User: What surface of the target does this minibinder cover? The target is a quercetin 2,3-dioxygenase C-terminal cupin domain-containing protein from Alphaproteobacteria.

Target sequence: MAFQNKNLSVIAYANGFTLWHYSANETLATITANGYFNNVKTLMNIGDIIMINASDNTAIKKINITELNVTTVSLA

Starting binder, 69 residues: HHHKRVVIHSIKPAKDGDDGLLLVKFEITDEDGESRDYAALVNYDANVVSDREARQLARRAARRIAAAV

Backbone model:
Amino acid sequence: MAFQNKNLSVIAYANGFTLWHYSANETLATITANGYFNNVKTLMNIGDIIMINASDNTAIKKINITELNVTTVSLA
Amino acid sequence: HHHKRVVIHSIKPAKDGDDGLLLVKFEITDEDGESRDYAALVNYDANVVSDREARQLARRAARRIAAAV
């Protein structure tokens, strides 16, 4: 299973910070896999927050961006 | 109705795919002069809707949000 545009939403935006929401019938492990959000790399910023409703869990993660991948990392 | 002022700051496309996706970032200024930042995602069918049409949909989405807030 793969990232789908229609599952992503913006909850809030201010001062260069975006709070994202993603909901899919996929496990949290799948959604938080390295590179899962690569298709939207150009839309995201390092330090953004994403709320995830997965099939098996709910999580809040921080967006990090490397040269190759968007990653979802633990807060603080 | 008083018109809230909408200023589009950017419209950015996501990476290519069957589904098109744009992020519109905008500012809404209310009648008291108070401004707030907003963003919205706009989905479109890239096989049916041109890039120019998709950008107009993004502008319409921003204005619809401004009417609701």

Advisor: The binder lays three strands across a patch that includes target strand residues L8, S9, V10, Y13 and W20, helical residues N5, T42 and L43, and loop residue N39. All structures and outcomes here are predictions from a modeled interface, not measurements.

User: Each step edits the best binder so far, the parent sequence. What do A14E and A39L do?

Advisor: The pair scores far below the parent sequence. Binder A14 rests against target L43, and binder A39 against target Y13. Larger side chains may crowd these spots, but the variant has no reliable placement to show it.

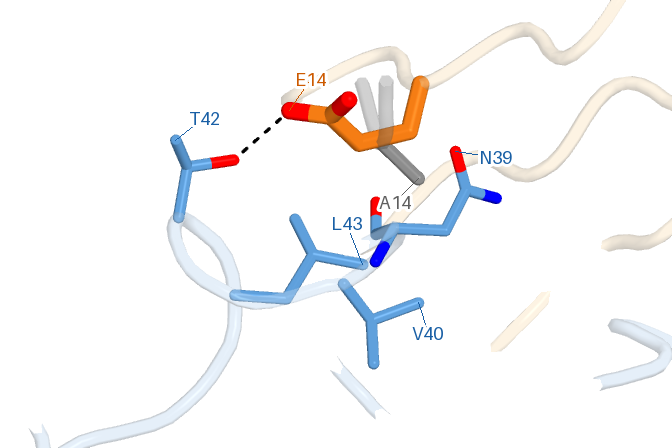
Binder edit A14E, with the old side chain gray, the new one orange, and target N39, V40, T42 and L43 blue. In every panel, a dashed line is a polar contact in that particular model; some don't hold up in repeat predictions, and the text doesn't count them.

User: What about A14I with L21Q?

Advisor: This also scores far below the parent sequence. A branched side chain replaces the alanine beside target L43, and a polar amide replaces the leucine against target N5. Either could spoil the fit, and their new contacts are uncertain.

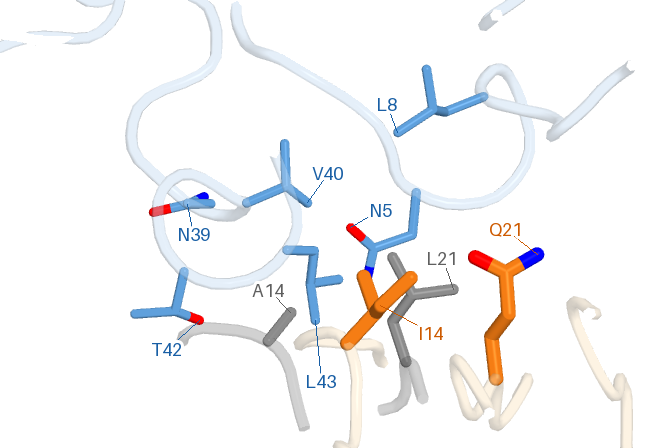
Binder edits A14I and L21Q with target N5, L8, N39, V40, T42 and L43.

User: And L21S with K25S?

Advisor: The result is far below the parent sequence, with no dependable docking. Binder L21 and K25 reach from the second strand to target N5 and Y13, respectively, and serines may be too short to cover that surface.

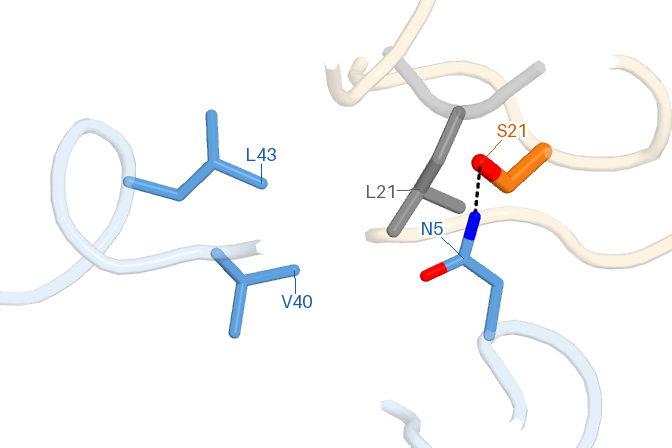
Binder edit L21S beside target N5, V40 and L43.

User: How do L23K, Y38W and L41W fare?

Advisor: They score far below the parent sequence, leaving the binder's position unclear. Binder L23 meets target L43, binder Y38 grazes target Y13, and binder L41 nestles among target L8, S9, V10 and W20. Added charge or bulk plausibly disrupts these largely nonpolar contacts.

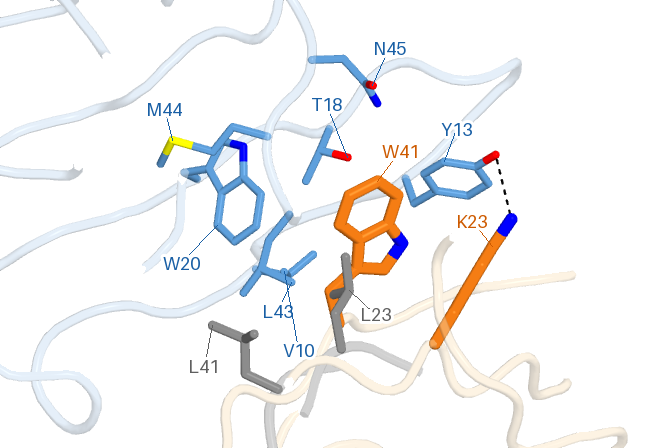
Binder edits L41W and L23K with target residues including V10, Y13, W20 and L43.

User: What happens with P13L, D19E and Q56A?

Advisor: This variant scores far above the parent sequence and takes its place. Binder L13 keeps the backbone hydrogen bond to target T42. Binder E19 only brushes target N5, losing the backbone bond that D19 makes, and position 56, on the binder's helix, has no lasting contact either way.

Elsewhere, binder H9 gains a hydrogen bond and packing with target Y13, and binder A14 reaches target V40, while binder K15 loses its backbone bond to target N39. Removing a rigid proline may let the first strand settle differently, though no edit is isolated.

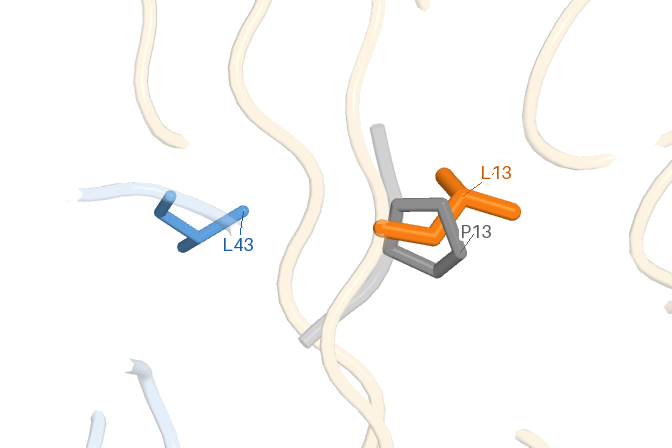
Binder edit P13L near target L43.

User: What comes of K15Y and D16N?

Advisor: The pair scores above the parent sequence and is carried forward too. Binder N16 keeps the aspartate's hydrogen bond and packing with target N39 and adds a bond to the backbone of target F3. An amide can donate hydrogen bonds where a carboxylate cannot, which may help. Binder Y15 skims target N39, where K15 has no steady contact, and binder H9 loses its packing with target Y13 but keeps the hydrogen bond.

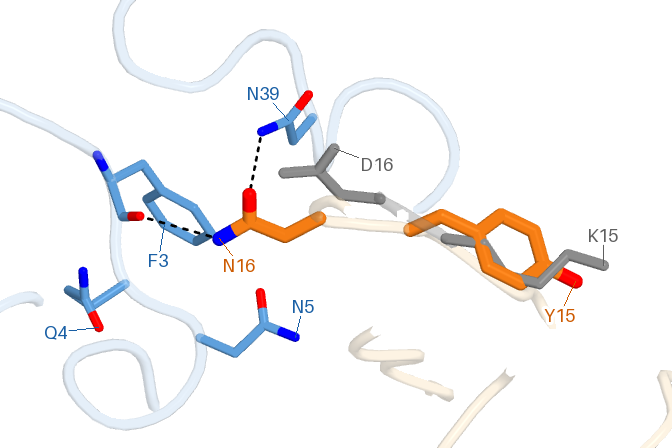
Binder edits D16N and K15Y with target F3, Q4, N5 and N39.

User: How about A14Y, L21F and A39L?

Advisor: Together they score far below the parent sequence. In the parent, binder A14 fits against target V40 and L43, binder L21 against target N5 and L43, and binder A39 against target V10 and Y13. All three grow, so crowding is plausible, but no trustworthy complex emerges.

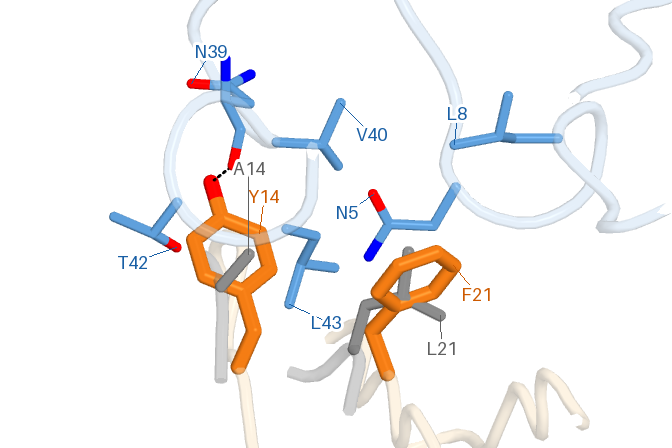
Binder edits A14Y and L21F with target N5, L8, N39, V40, T42 and L43.

User: And H2N with A67D?

Advisor: This step scores about level with the parent sequence, which stays. Neither binder position, one in a loop and one in the helix, holds a target contact before or after. Binder K12 settles against target L43 without evident benefit.

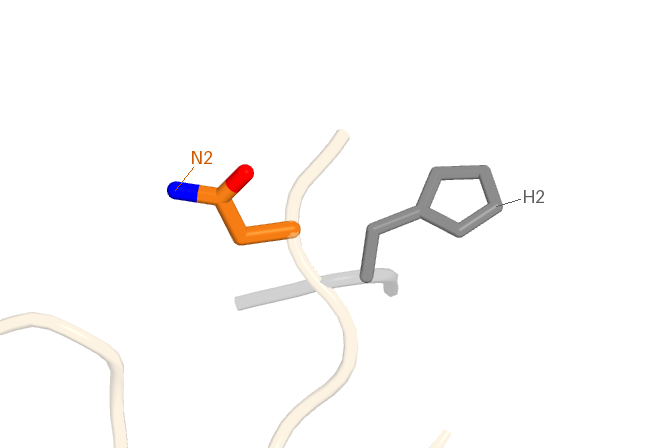
Binder edit H2N, with no target residue close enough to draw.

User: What do K12I, E19Y and D37W give?

Advisor: They score far below the parent sequence. Binder I12 sits more closely against target T42 and L43 than lysine does, and Y19 still only grazes target N5. Binder W37 lies against target Y13 and N15 but lacks the aspartate's contact with target A14 and its hydrogen bond to the N15 backbone. Bonds from binder H9 to target Y13 and binder K25 to target T18 also vanish. These losses may outweigh new contacts from binder N16 and N43 to target N5.

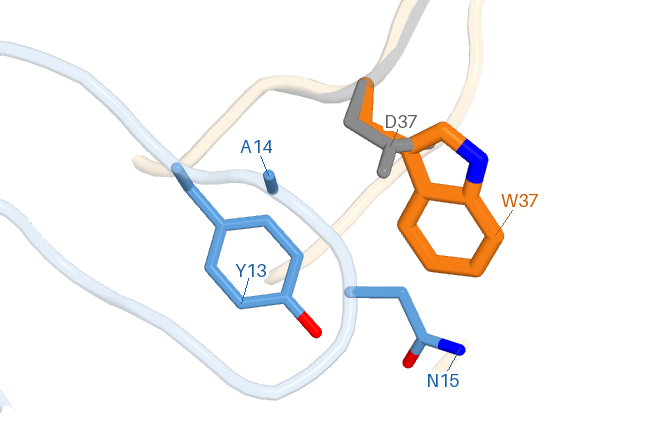
Binder edit D37W beside target Y13, A14 and N15.

User: What about L21H, K25Y and F26M?

Advisor: The variant falls far below the parent sequence and cannot be placed reliably. It replaces the leucine against target N5 and L43, the lysine that lies along target Y13 and bonds to target T18, and a phenylalanine that hardly reaches Y13. A rigid tyrosine may be unable to copy lysine's double role.

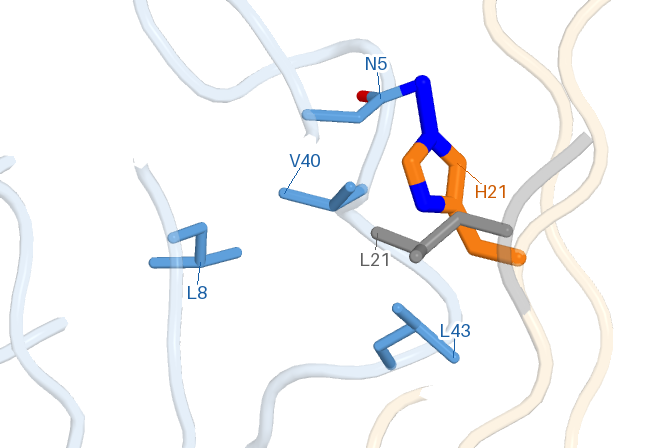
Binder edit L21H with target N5, L8, V40 and L43.

User: And K12R, L13S and N43T?

Advisor: These score far below the parent sequence. Binder R12 stays in light contact with target T42 and L43, now also N45, and S13 keeps the backbone bond to T42. Binder T43 brushes target N5 but no longer K6. Those small changes explain little, but farther away, binder H9 and D37 lose their hydrogen bonds to target Y13 and N15, which may matter more.

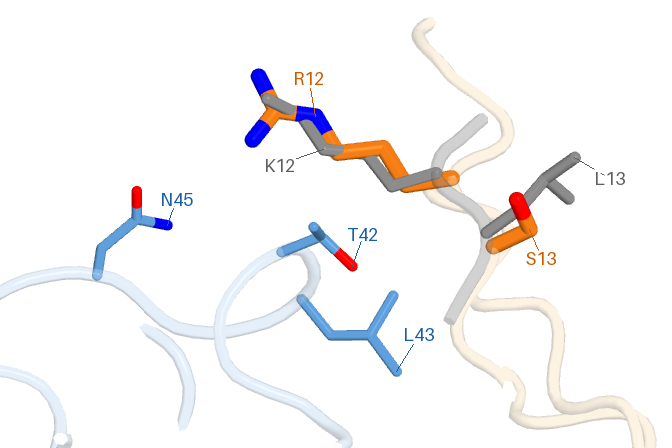
Binder edits L13S and K12R with target T42, L43 and N45.

User: How does H9L do with N43I?

Advisor: It scores far below the parent sequence. Binder I43 turns glancing contacts with target N5 and K6 into packing, but L9 cannot hydrogen bond to target Y13 as histidine does and scarcely meets it. Binder N16 also loses its packing with target N39.

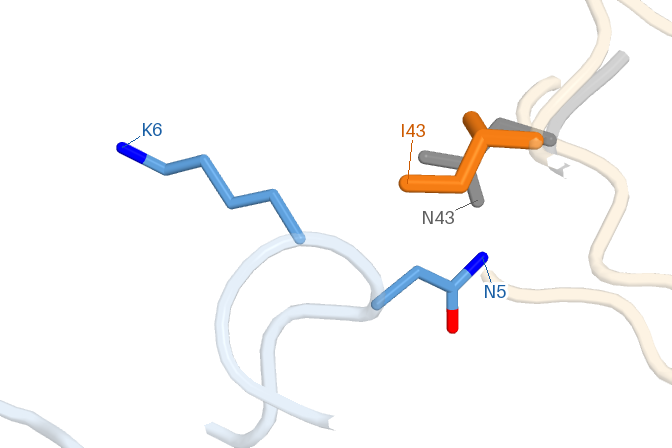
Binder edit N43I beside target N5 and K6.

User: And H9L with G20V?

Advisor: Again the design lands far below the parent sequence, this time without a credible placement. Besides removing the histidine that bonds to target Y13, it replaces a glycine lightly touching target N5 with valine, which may restrict the binder's backbone.

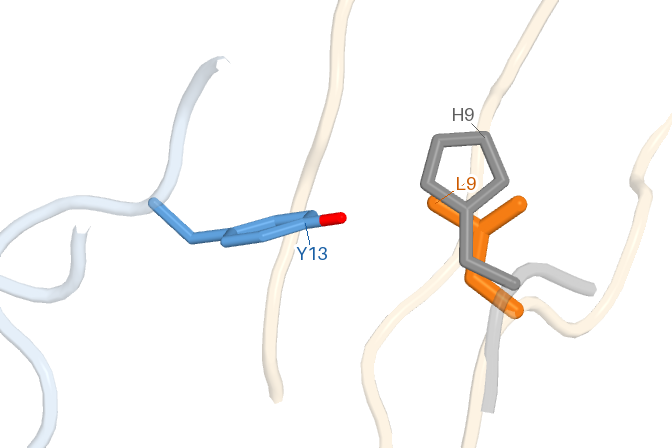
Binder edit H9L near target Y13, with the variant laid onto the parent's pose.

User: What about H9L, A66K and V69Q?

Advisor: That combination scores far below the parent sequence. Binder L9 has no steady contact, and a new backbone bond from binder E19 to target N5 does not compensate. Binder positions 66 and 69 stay off the interface, so the lost histidine bond to target Y13 is the likeliest cause, although effects on the fold remain possible.

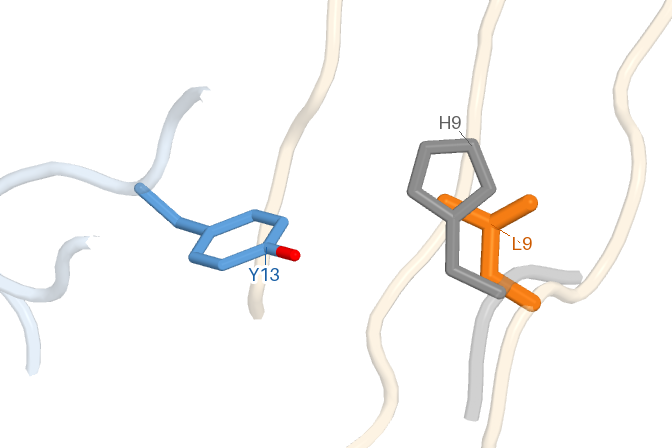
Binder edit H9L beside target Y13.

User: What do N16T and A39F do?

Advisor: They put the design far below the parent sequence, and its docking is uncertain. Threonine may fall short of the asparagine's bonds to target F3 and N39, while phenylalanine may overfill the alanine's space against target V10 and Y13.

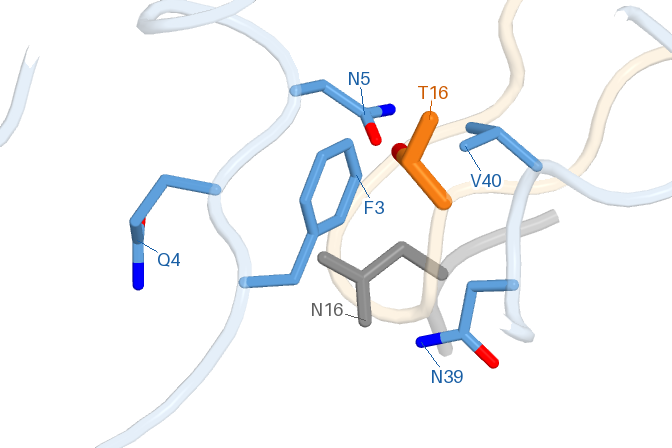
Binder edit N16T with target F3, Q4, N5, N39 and V40, the variant laid onto the parent's pose.

User: How about A14S and E19D?

Advisor: This pair scores below the parent sequence. Binder S14 keeps contact with target L43 but loses V40. Binder D19 goes beyond glutamate's light touch, lying against target N5 and hydrogen bonding to it, and binder K25 gains a bond to target N45. The contacts gained do not explain the drop, but a hydroxyl at a nonpolar site might.

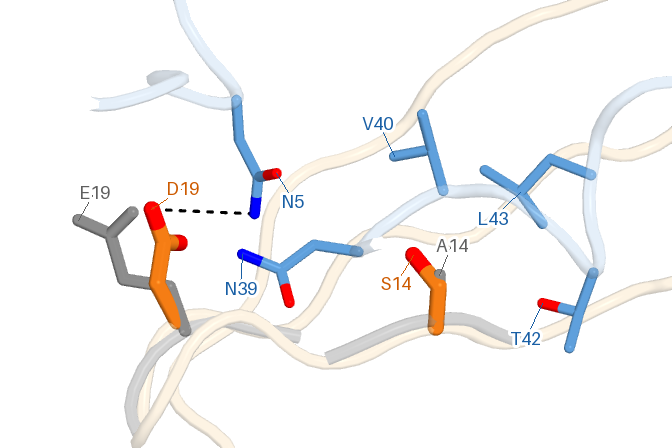
Binder edits A14S and E19D with target N5, N39, V40, T42 and L43.

User: And H9W, Y15D and N16S?

Advisor: The three score far below the parent sequence. Binder W9 loses hold of target Y13, and S16 still rests against target N39 but forms neither of the asparagine's hydrogen bonds. Binder D15 turns a faint contact into a backbone-to-backbone bond with target N39, apparently too little to compensate.

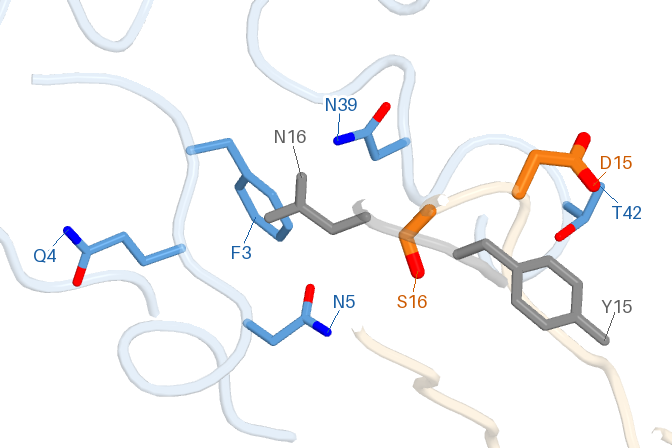
Binder edits N16S and Y15D with target F3, Q4, N5, N39 and T42.

User: Which design is best overall?

Advisor: The one carrying P13L, K15Y, D16N, D19E and Q56A. It scores far above the start, and its interface is predicted with confidence.

Final sequence: HHHKRVVIHSIKLAYNGDEGLLLVKFEITDEDGESRDYAALVNYDANVVSDREARALARRAARRIAAAV

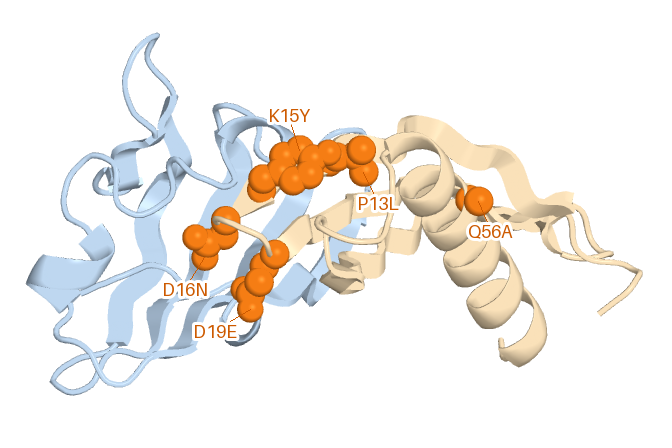
The whole final complex, with the target pale blue, the binder pale orange and side chains that differ from the start as orange spheres.

User: What does this target want from a binder?

Advisor: The predictions favor a close nonpolar fit. That means small binder side chains at A14, against target V40 and L43, and at A39, against target V10 and Y13. Leucines cover the neighboring surface: binder L21 meets target N5 and L43, binder L23 meets target W20 and L43, and binder L41 meets target L8, S9, V10 and W20.

They also favor polar groups of the right reach: binder H9 to target Y13, binder N16 to target N39 and the F3 backbone, binder K25 to target T18, and binder D37 to the target N15 backbone. Binder L13 bonds to target T42 through its backbone.

Because the edits come in groups, each preference is an inference. The pattern argues against enlarging the two alanines, making the interface leucines polar or aromatic, and trading those hydrogen bonds for extra hydrophobic contact.